A phenylalanine on a helix near the C-terminus stands out at this site on the Holliday junction nuclease RuvC, from an unclassified Caudoviricetes phage. The starting design, a 64-residue minibinder, gathered side chains from two of its helices around that ring. All structures and outcomes described here are a model's predictions, untested by experiment.

Target: MRYMAFDISSVSTGVAVLDMEANGNITLVFTTNIITSSKDKAGKRLRIFAEEMTGLLHEFKPDYIIKETTICRMATQFINLKFFAAFELVLELEGYPKFYEYAPTAIKKTIAGHGRATKEAVAEAIKAYTDVDVTDMTNDETDAIGIALTHIGKTATLIPKAEITAAREFDERVQEALEEVADID

Starting binder: PPKGMTQEAFVRDFDFKFGEAARAGNPRLMKAYIQVAGPDLTPEQAAQAQADFDAFLRERRRRR

This is the structural model for those sequences.
Amino acid sequence: MRYMAFDISSVSTGVAVLDMEANGNITLVFTTNIITSSKDKAGKRLRIFAEEMTGLLHEFKPDYIIKETTICRMATQFINLKFFAAFELVLELEGYPKFYEYAPTAIKKTIAGHGRATKEAVAEAIKAYTDVDVTDMTNDETDAIGIALTHIGKTATLIPKAEITAAREFDERVQEALEEVADID
Amino acid sequence: PPKGMTQEAFVRDFDFKFGEAARAGNPRLMKAYIQVAGPDLTPEQAAQAQADFDAFLRERRRRR
Repeated sequence: MRYMAFDISSVSTGVAVLDMEANGNITLVFTTNIITSSKDKAGKRLRIFAEEMTGLLHEFKPDYIIKETTICRMATQFINLKFFAAFELVLELEGYPKFYEYAPTAIKKTIAGHGRATKEAVAEAIKAYTDVDVTDMTNDETDAIGIALTHIGKTATLIPKAEITAAREFDERVQEALEEVADID
Repeated sequence: PPKGMTQEAFVRDFDFKFGEAARAGNPRLMKAYIQVAGPDLTPEQAAQAQADFDAFLRERRRRR
């Protein structure tokens, strides 16, 4: 299953693509930032966003589309409403009938166990589930990874990499033992 | 518990897999699970798994 998550804002949208295997193993496939300049007209910024988002959908062909729920309270944030609308328009045009949303507190609670979890706790959780070190990533990219993991945690179970490895090694030991077990009548 | 798993996660995984082996009628696989898991099970859990295996074998023999 392939998950594409968006941390949408007018200046920088974080995007993350994650794959999850049937055993719960999660791999980070790709991250990027969609950048638009506040010096450009809104129409040009929306066109750039839509074109880059469309390109990502064509390249990665995700099964699930996820974003963070955002509430715009101030007039300075109203430009973001146009980007949310562009996001939905692109999905409609590209034949994606559905997307999922999560509040920032739900994201922290799901992946770090606490709605007020620190950035360090979130980074540790990302490392535990994906083996990804976010030290050199932008905050927007890190947030997009967290958004994708939240959907996985809500619809399946987030399984630490260490546990997946241990379960695999246990199964290997059982298969080796089967060669030594005598026939049973 | 095995490195990388909590005791609770290990016991849940073992119980599921041991139960599947029983439902599949695979006593060799059941025995292999007991042998490999034994060092990481509590004495009570190991005793229960052995009792379930013995009961499986008694039922299998009755049907022969």

The phenylalanine was the target's F170. Each design was compared with its parent, the best binder up to that point, and all substitutions were in the binder.

## Design 1

P27Y+L29W+R64K altered helix 2 and the tail. P27 had rested on target I184, while L29 grazed V174 and L178, and R64 grazed D185. Predicted affinity decreased. W29 settled against V174 and L178, but Y27 only brushed D185 and K64 made no lasting contact. The binder also lost R28's salt bridge to D183 and the contacts of K31 and F53 with I184, suggesting a looser hold on the target's tail.

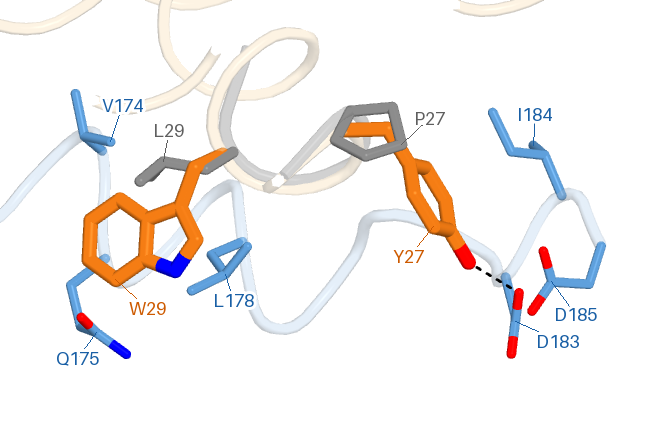
L29W and P27Y near target V174, L178 and I184, with old side chains gray, new ones orange and target residues blue. Each close-up shows one of several predicted models, with close polar atoms joined by dashes; the text counts only contacts that most of the models share.

## Design 2

K17R replaced a helix 1 lysine that formed a salt bridge with target D171. Predicted binding was essentially unchanged. Arginine kept the bridge and also reached F170, so either positive side chain seemed adequate.

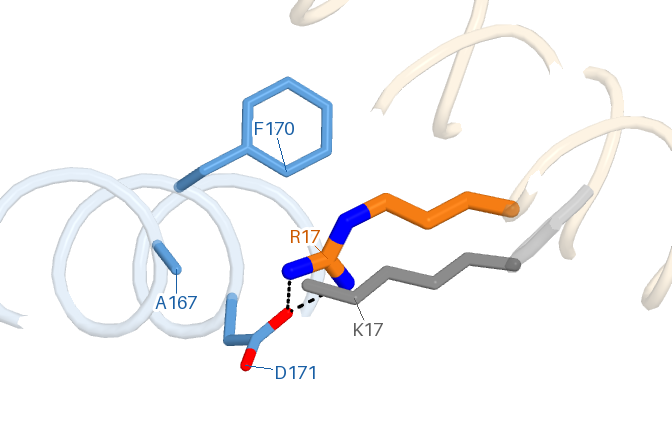
K17R beside target F170 and D171.

## Design 3

In A9Y+Y33H+Q35L, the original Y33 on helix 2 had lain against target F170 and V174, with Q35 skimming V181 and helix 1's A9 skimming E163. The design was far less likely to bind, by the model, and could not be placed reliably. The smaller, more polar histidine may have covered the hydrophobic patch poorly, though the substitutions were not separated.

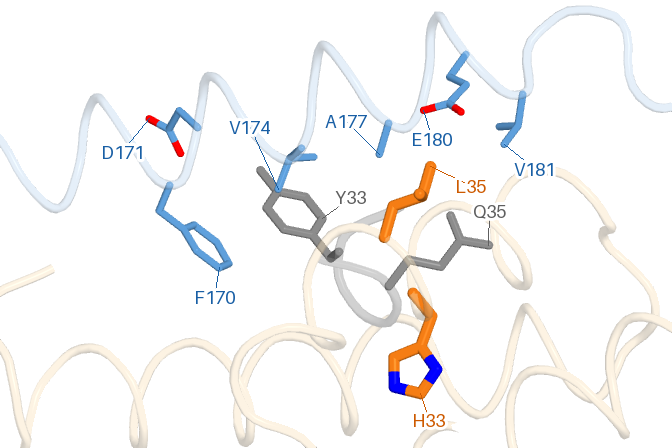
Q35L and Y33H near target F170, V174 and V181.

## Design 4

G4Y+M5R+A37I changed a loop glycine whose backbone hydrogen-bonded to target E163, a methionine against E163 and A166, and a helix 2 alanine against F170. Predicted affinity fell sharply, leaving no dependable pose. Lost glycine flexibility, an added charge or crowding at F170 could each have contributed.

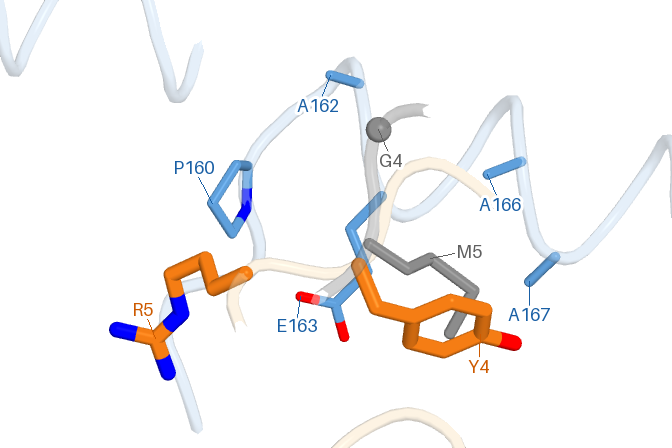
G4Y and M5R, laid onto the earlier design's pose, near target E163 and A166.

## Design 5

D13Y+K17R+R60W involved a helix 1 aspartate that scarcely reached target F170, the lysine paired with D171, and a helix 3 arginine hydrogen-bonded to the backbone of I184 and D185. The combination was predicted to boost binding and became the parent. Y13 spread across target N23, I159, A167 and F170 and hydrogen-bonded to D171. R17 kept the salt bridge, W60 lay against I184, and binder T6 and R12 gained hydrogen bonds to E163 and L158.

Exchanging a negative charge near D171 for an aromatic ring plausibly helped. K17R alone had made little difference, but the contributions of Y13 and W60 could not be told apart.

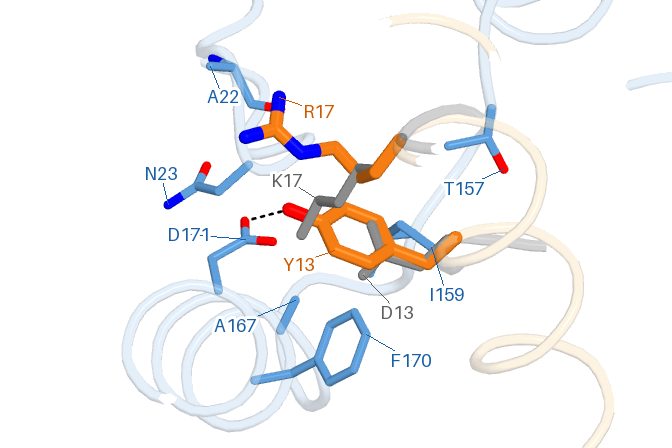
D13Y and K17R near target I159, F170 and D171, with the old binder laid onto the new pose.

## Design 6

K3E reversed the charge of a loop residue that only brushed target A166. Predicted affinity held steady. Glutamate made the same faint contact, probably too peripheral for its charge to matter.

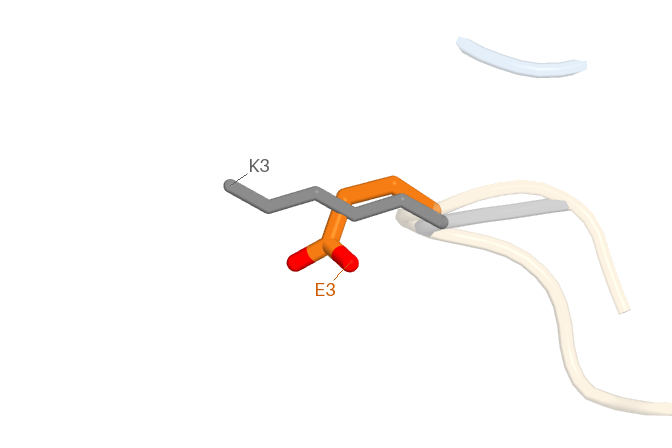
K3E, with no target residue near enough to be drawn.

## Design 7

V36Q replaced a helix 2 valine nestled against target F170, R173 and V174. The model found binding about as likely as before. Glutamine left F170 but kept the other contacts and reached A177, apparently an even trade.

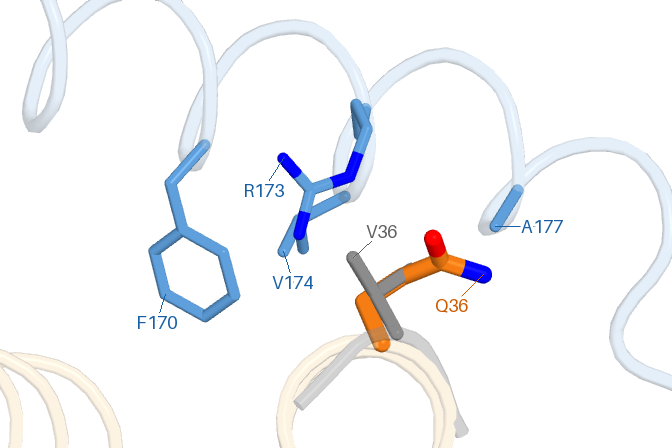
V36Q among target F170, R173, V174 and A177.

## Design 8

R28Y removed a helix 2 arginine that ran along the target's tail, hydrogen-bonding to the backbone of L178 and V181 and forming a salt bridge with D183. Predicted binding hardly moved, and the parent was kept. Tyrosine lay against V181 and I184, while binder K31 gained a hydrogen bond to the D183 backbone. These contacts may have compensated, and the arginine's polar network appeared replaceable.

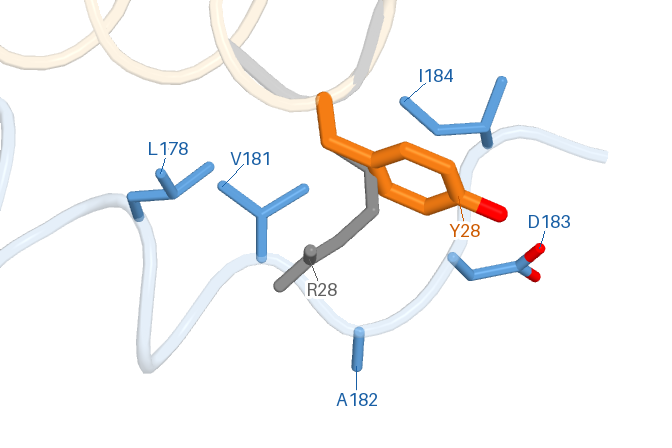
R28Y beside target L178, V181, D183 and I184.

## Design 9

G4V+Y13L+A37V changed the glycine bordering target A162, E163 and A166, the tyrosine spanning I159, F170 and D171, and the alanine against F170. The set was predicted to diminish binding greatly. V4 met A162 and V37 still touched F170, but L13 retained only A167 and F170. Leucine's shorter reach and missing hydroxyl offered one explanation, and extra bulk at position 37 another.

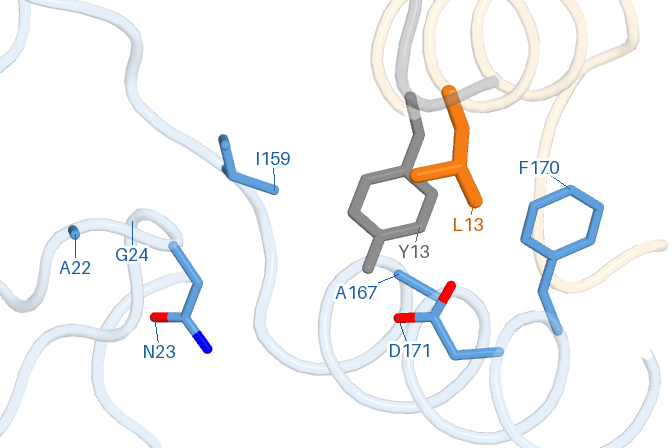
Y13L near target I159, A167, F170 and D171.

## Design 10

In A9I+F10M+A37Q, A9 had grazed target I159 and E163, while helix 1's F10 and helix 2's A37 both met F170. Predicted affinity decreased steeply. I9 pressed against E163, and M10 and Q37 still reached F170, but the hydrogen bonds from T6 and R12 disappeared. Two flexible side chains may have fitted the target's ring less well than an aromatic ring and a methyl group.

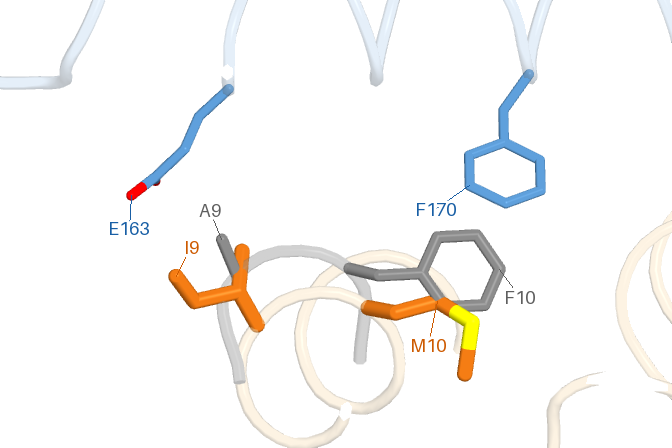
A9I and F10M beside target E163 and F170.

## Design 11

K3L+A9K+L57A altered lightly engaged residues: K3 near target A166, A9 near I159 and E163, and helix 3's L57 near I184. By the model, binding became much less likely. L3 and A57 remained marginal, and K9 met P160. The T6 and R12 hydrogen bonds were lost, as was binder F16's contact with T157. Lysine may have displaced helix 1, or the shortened residue 57 may have weakened the binder's fold.

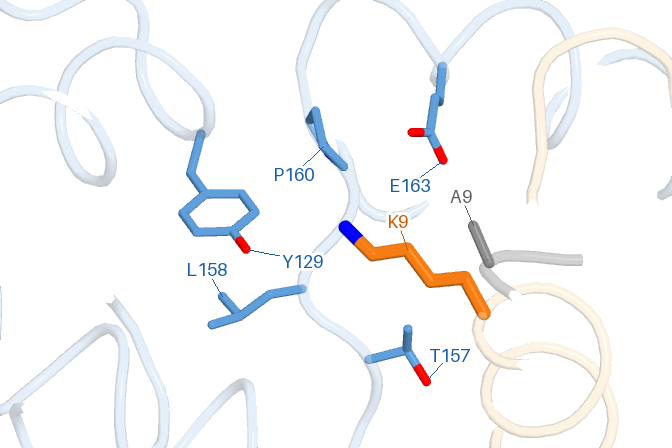
A9K near target T157, L158, P160 and E163.

## Design 12

P27E+Y33A+A37V changed helix 2, where P27 rested on target I184, A37 on F170, and Y33 on F170 and V174, with a hydrogen bond to D171 in this parent. Predicted affinity dropped heavily, and no reliable arrangement emerged. Removing the tyrosine ring could have left a gap, although a new charge near the acidic tail and a larger residue 37 were also suspects.

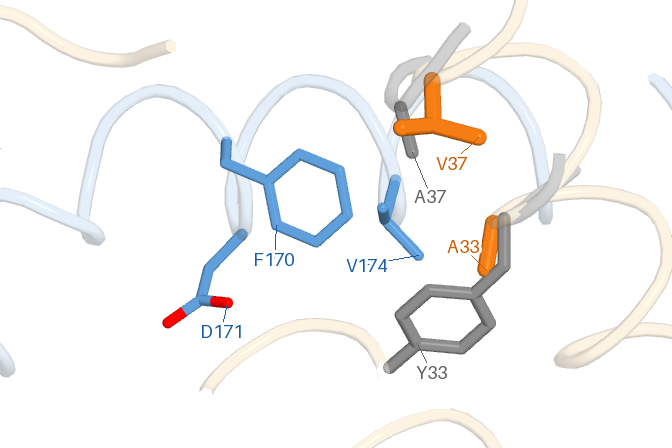
Y33A and A37V near target F170, D171 and V174.

## Design 13

A37M alone lengthened the side chain facing target F170. It was predicted to diminish binding. Methionine kept that contact, but the binder rearranged nearby, with R12 leaving the L158 backbone for a salt bridge to E163. The contacts gave no clear cause. However, every design with a larger residue 37 had fared worse, which suggested little spare room.

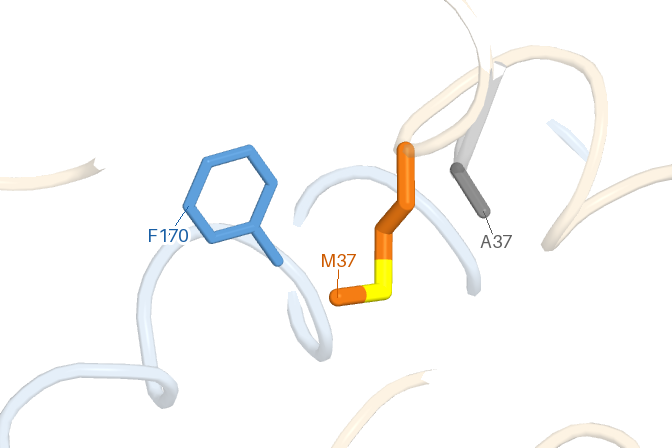
A37M against target F170.

## Design 14

Y33E alone replaced the tyrosine that covered target F170 and V174 and hydrogen-bonded to D171. The binder was far less likely to bind, by the model, and had no trustworthy pose. Glutamate would put a negative charge on a hydrophobic patch beside an aspartate. Together with the histidine and alanine designs, this pointed to a need for a large, mostly nonpolar side chain.

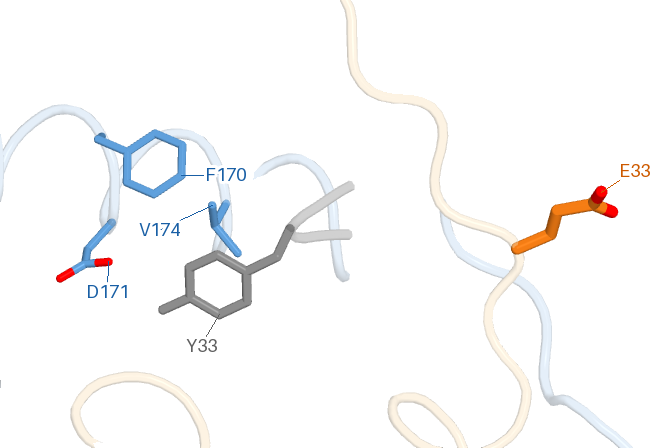
Y33E, laid onto the earlier design's pose, near target F170, D171 and V174.

## Design 15

E20Q neutralized a helix 1 glutamate with no persistent target contact. Predicted affinity increased, and this design became the parent. Q20 hydrogen-bonded to the backbone of target A22, and binder F16 gained contacts with target N23 and G24. R12 paired with E163, while the earlier T6 and R12 hydrogen bonds lapsed without preventing the gain. Unlike glutamate, glutamine can donate a hydrogen bond, which probably helped anchor helix 1 to this loop.

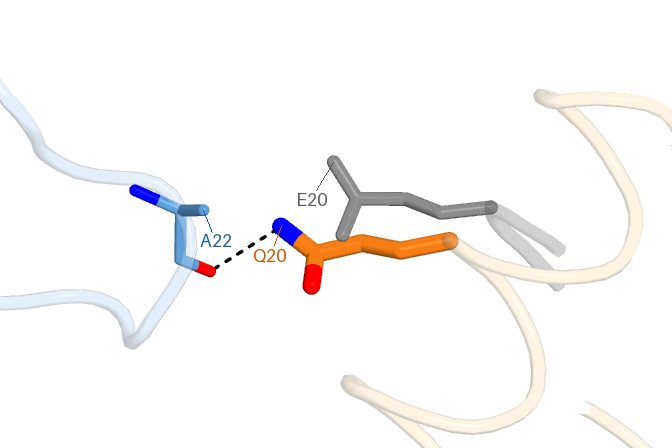
E20Q beside target A22.

## Design 16

D15E lengthened a helix 1 residue that had no regular contact with the target. Predicted binding stayed level, and the parent was retained. Glutamate preserved the charge and likewise found no partner.

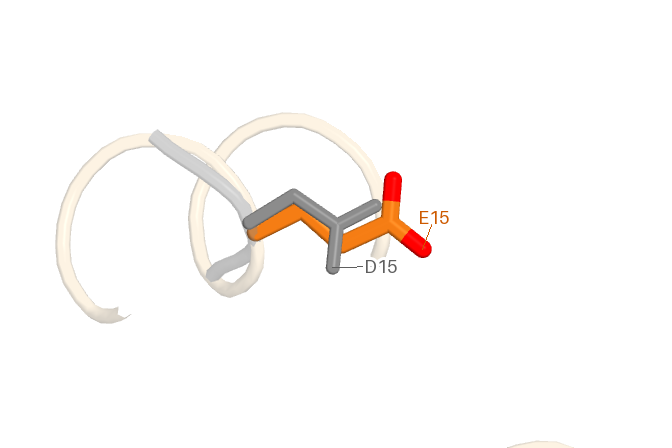
D15E, with no target residue within drawing range.

## The final binder

Design 15 was the best overall, carrying D13Y+K17R+E20Q+R60W. It was far more likely to bind than the starting design, by the model, and its interface was predicted with confidence.

Final binder: PPKGMTQEAFVRYFDFRFGQAARAGNPRLMKAYIQVAGPDLTPEQAAQAQADFDAFLREWRRRR

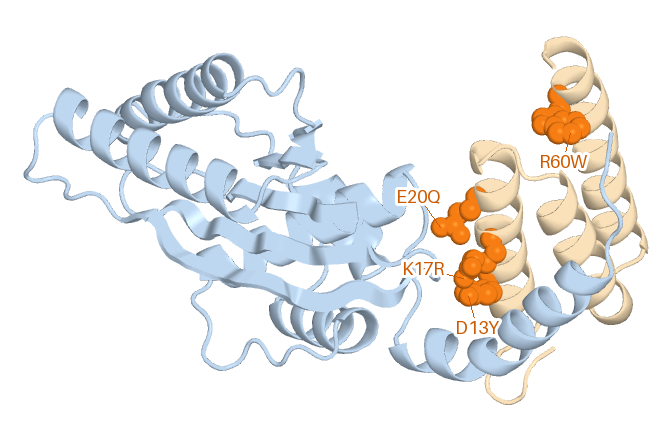
The final complex, with the target pale blue, the binder pale orange and side chains that differ from the start as orange spheres.

The predictions favored enclosing target F170 with aromatic residues at binder positions 10, 13 and 33 and a small alanine at 37. Single substitutions supported Y33 and A37, whereas the evidence for F10 and Y13 came from combinations. Around this core, the model favored a hydrogen-bond donor at 20 for the target's A22 backbone and accepted either lysine or arginine at 17 opposite D171.

Along the target's tail, P27, R28 and W60 met I184, though position 28 also tolerated tyrosine. Positions 3, 15 and 36 accepted the polar replacements tried. The predictions argued most directly against a negative charge in place of Y33 and against added bulk at 37.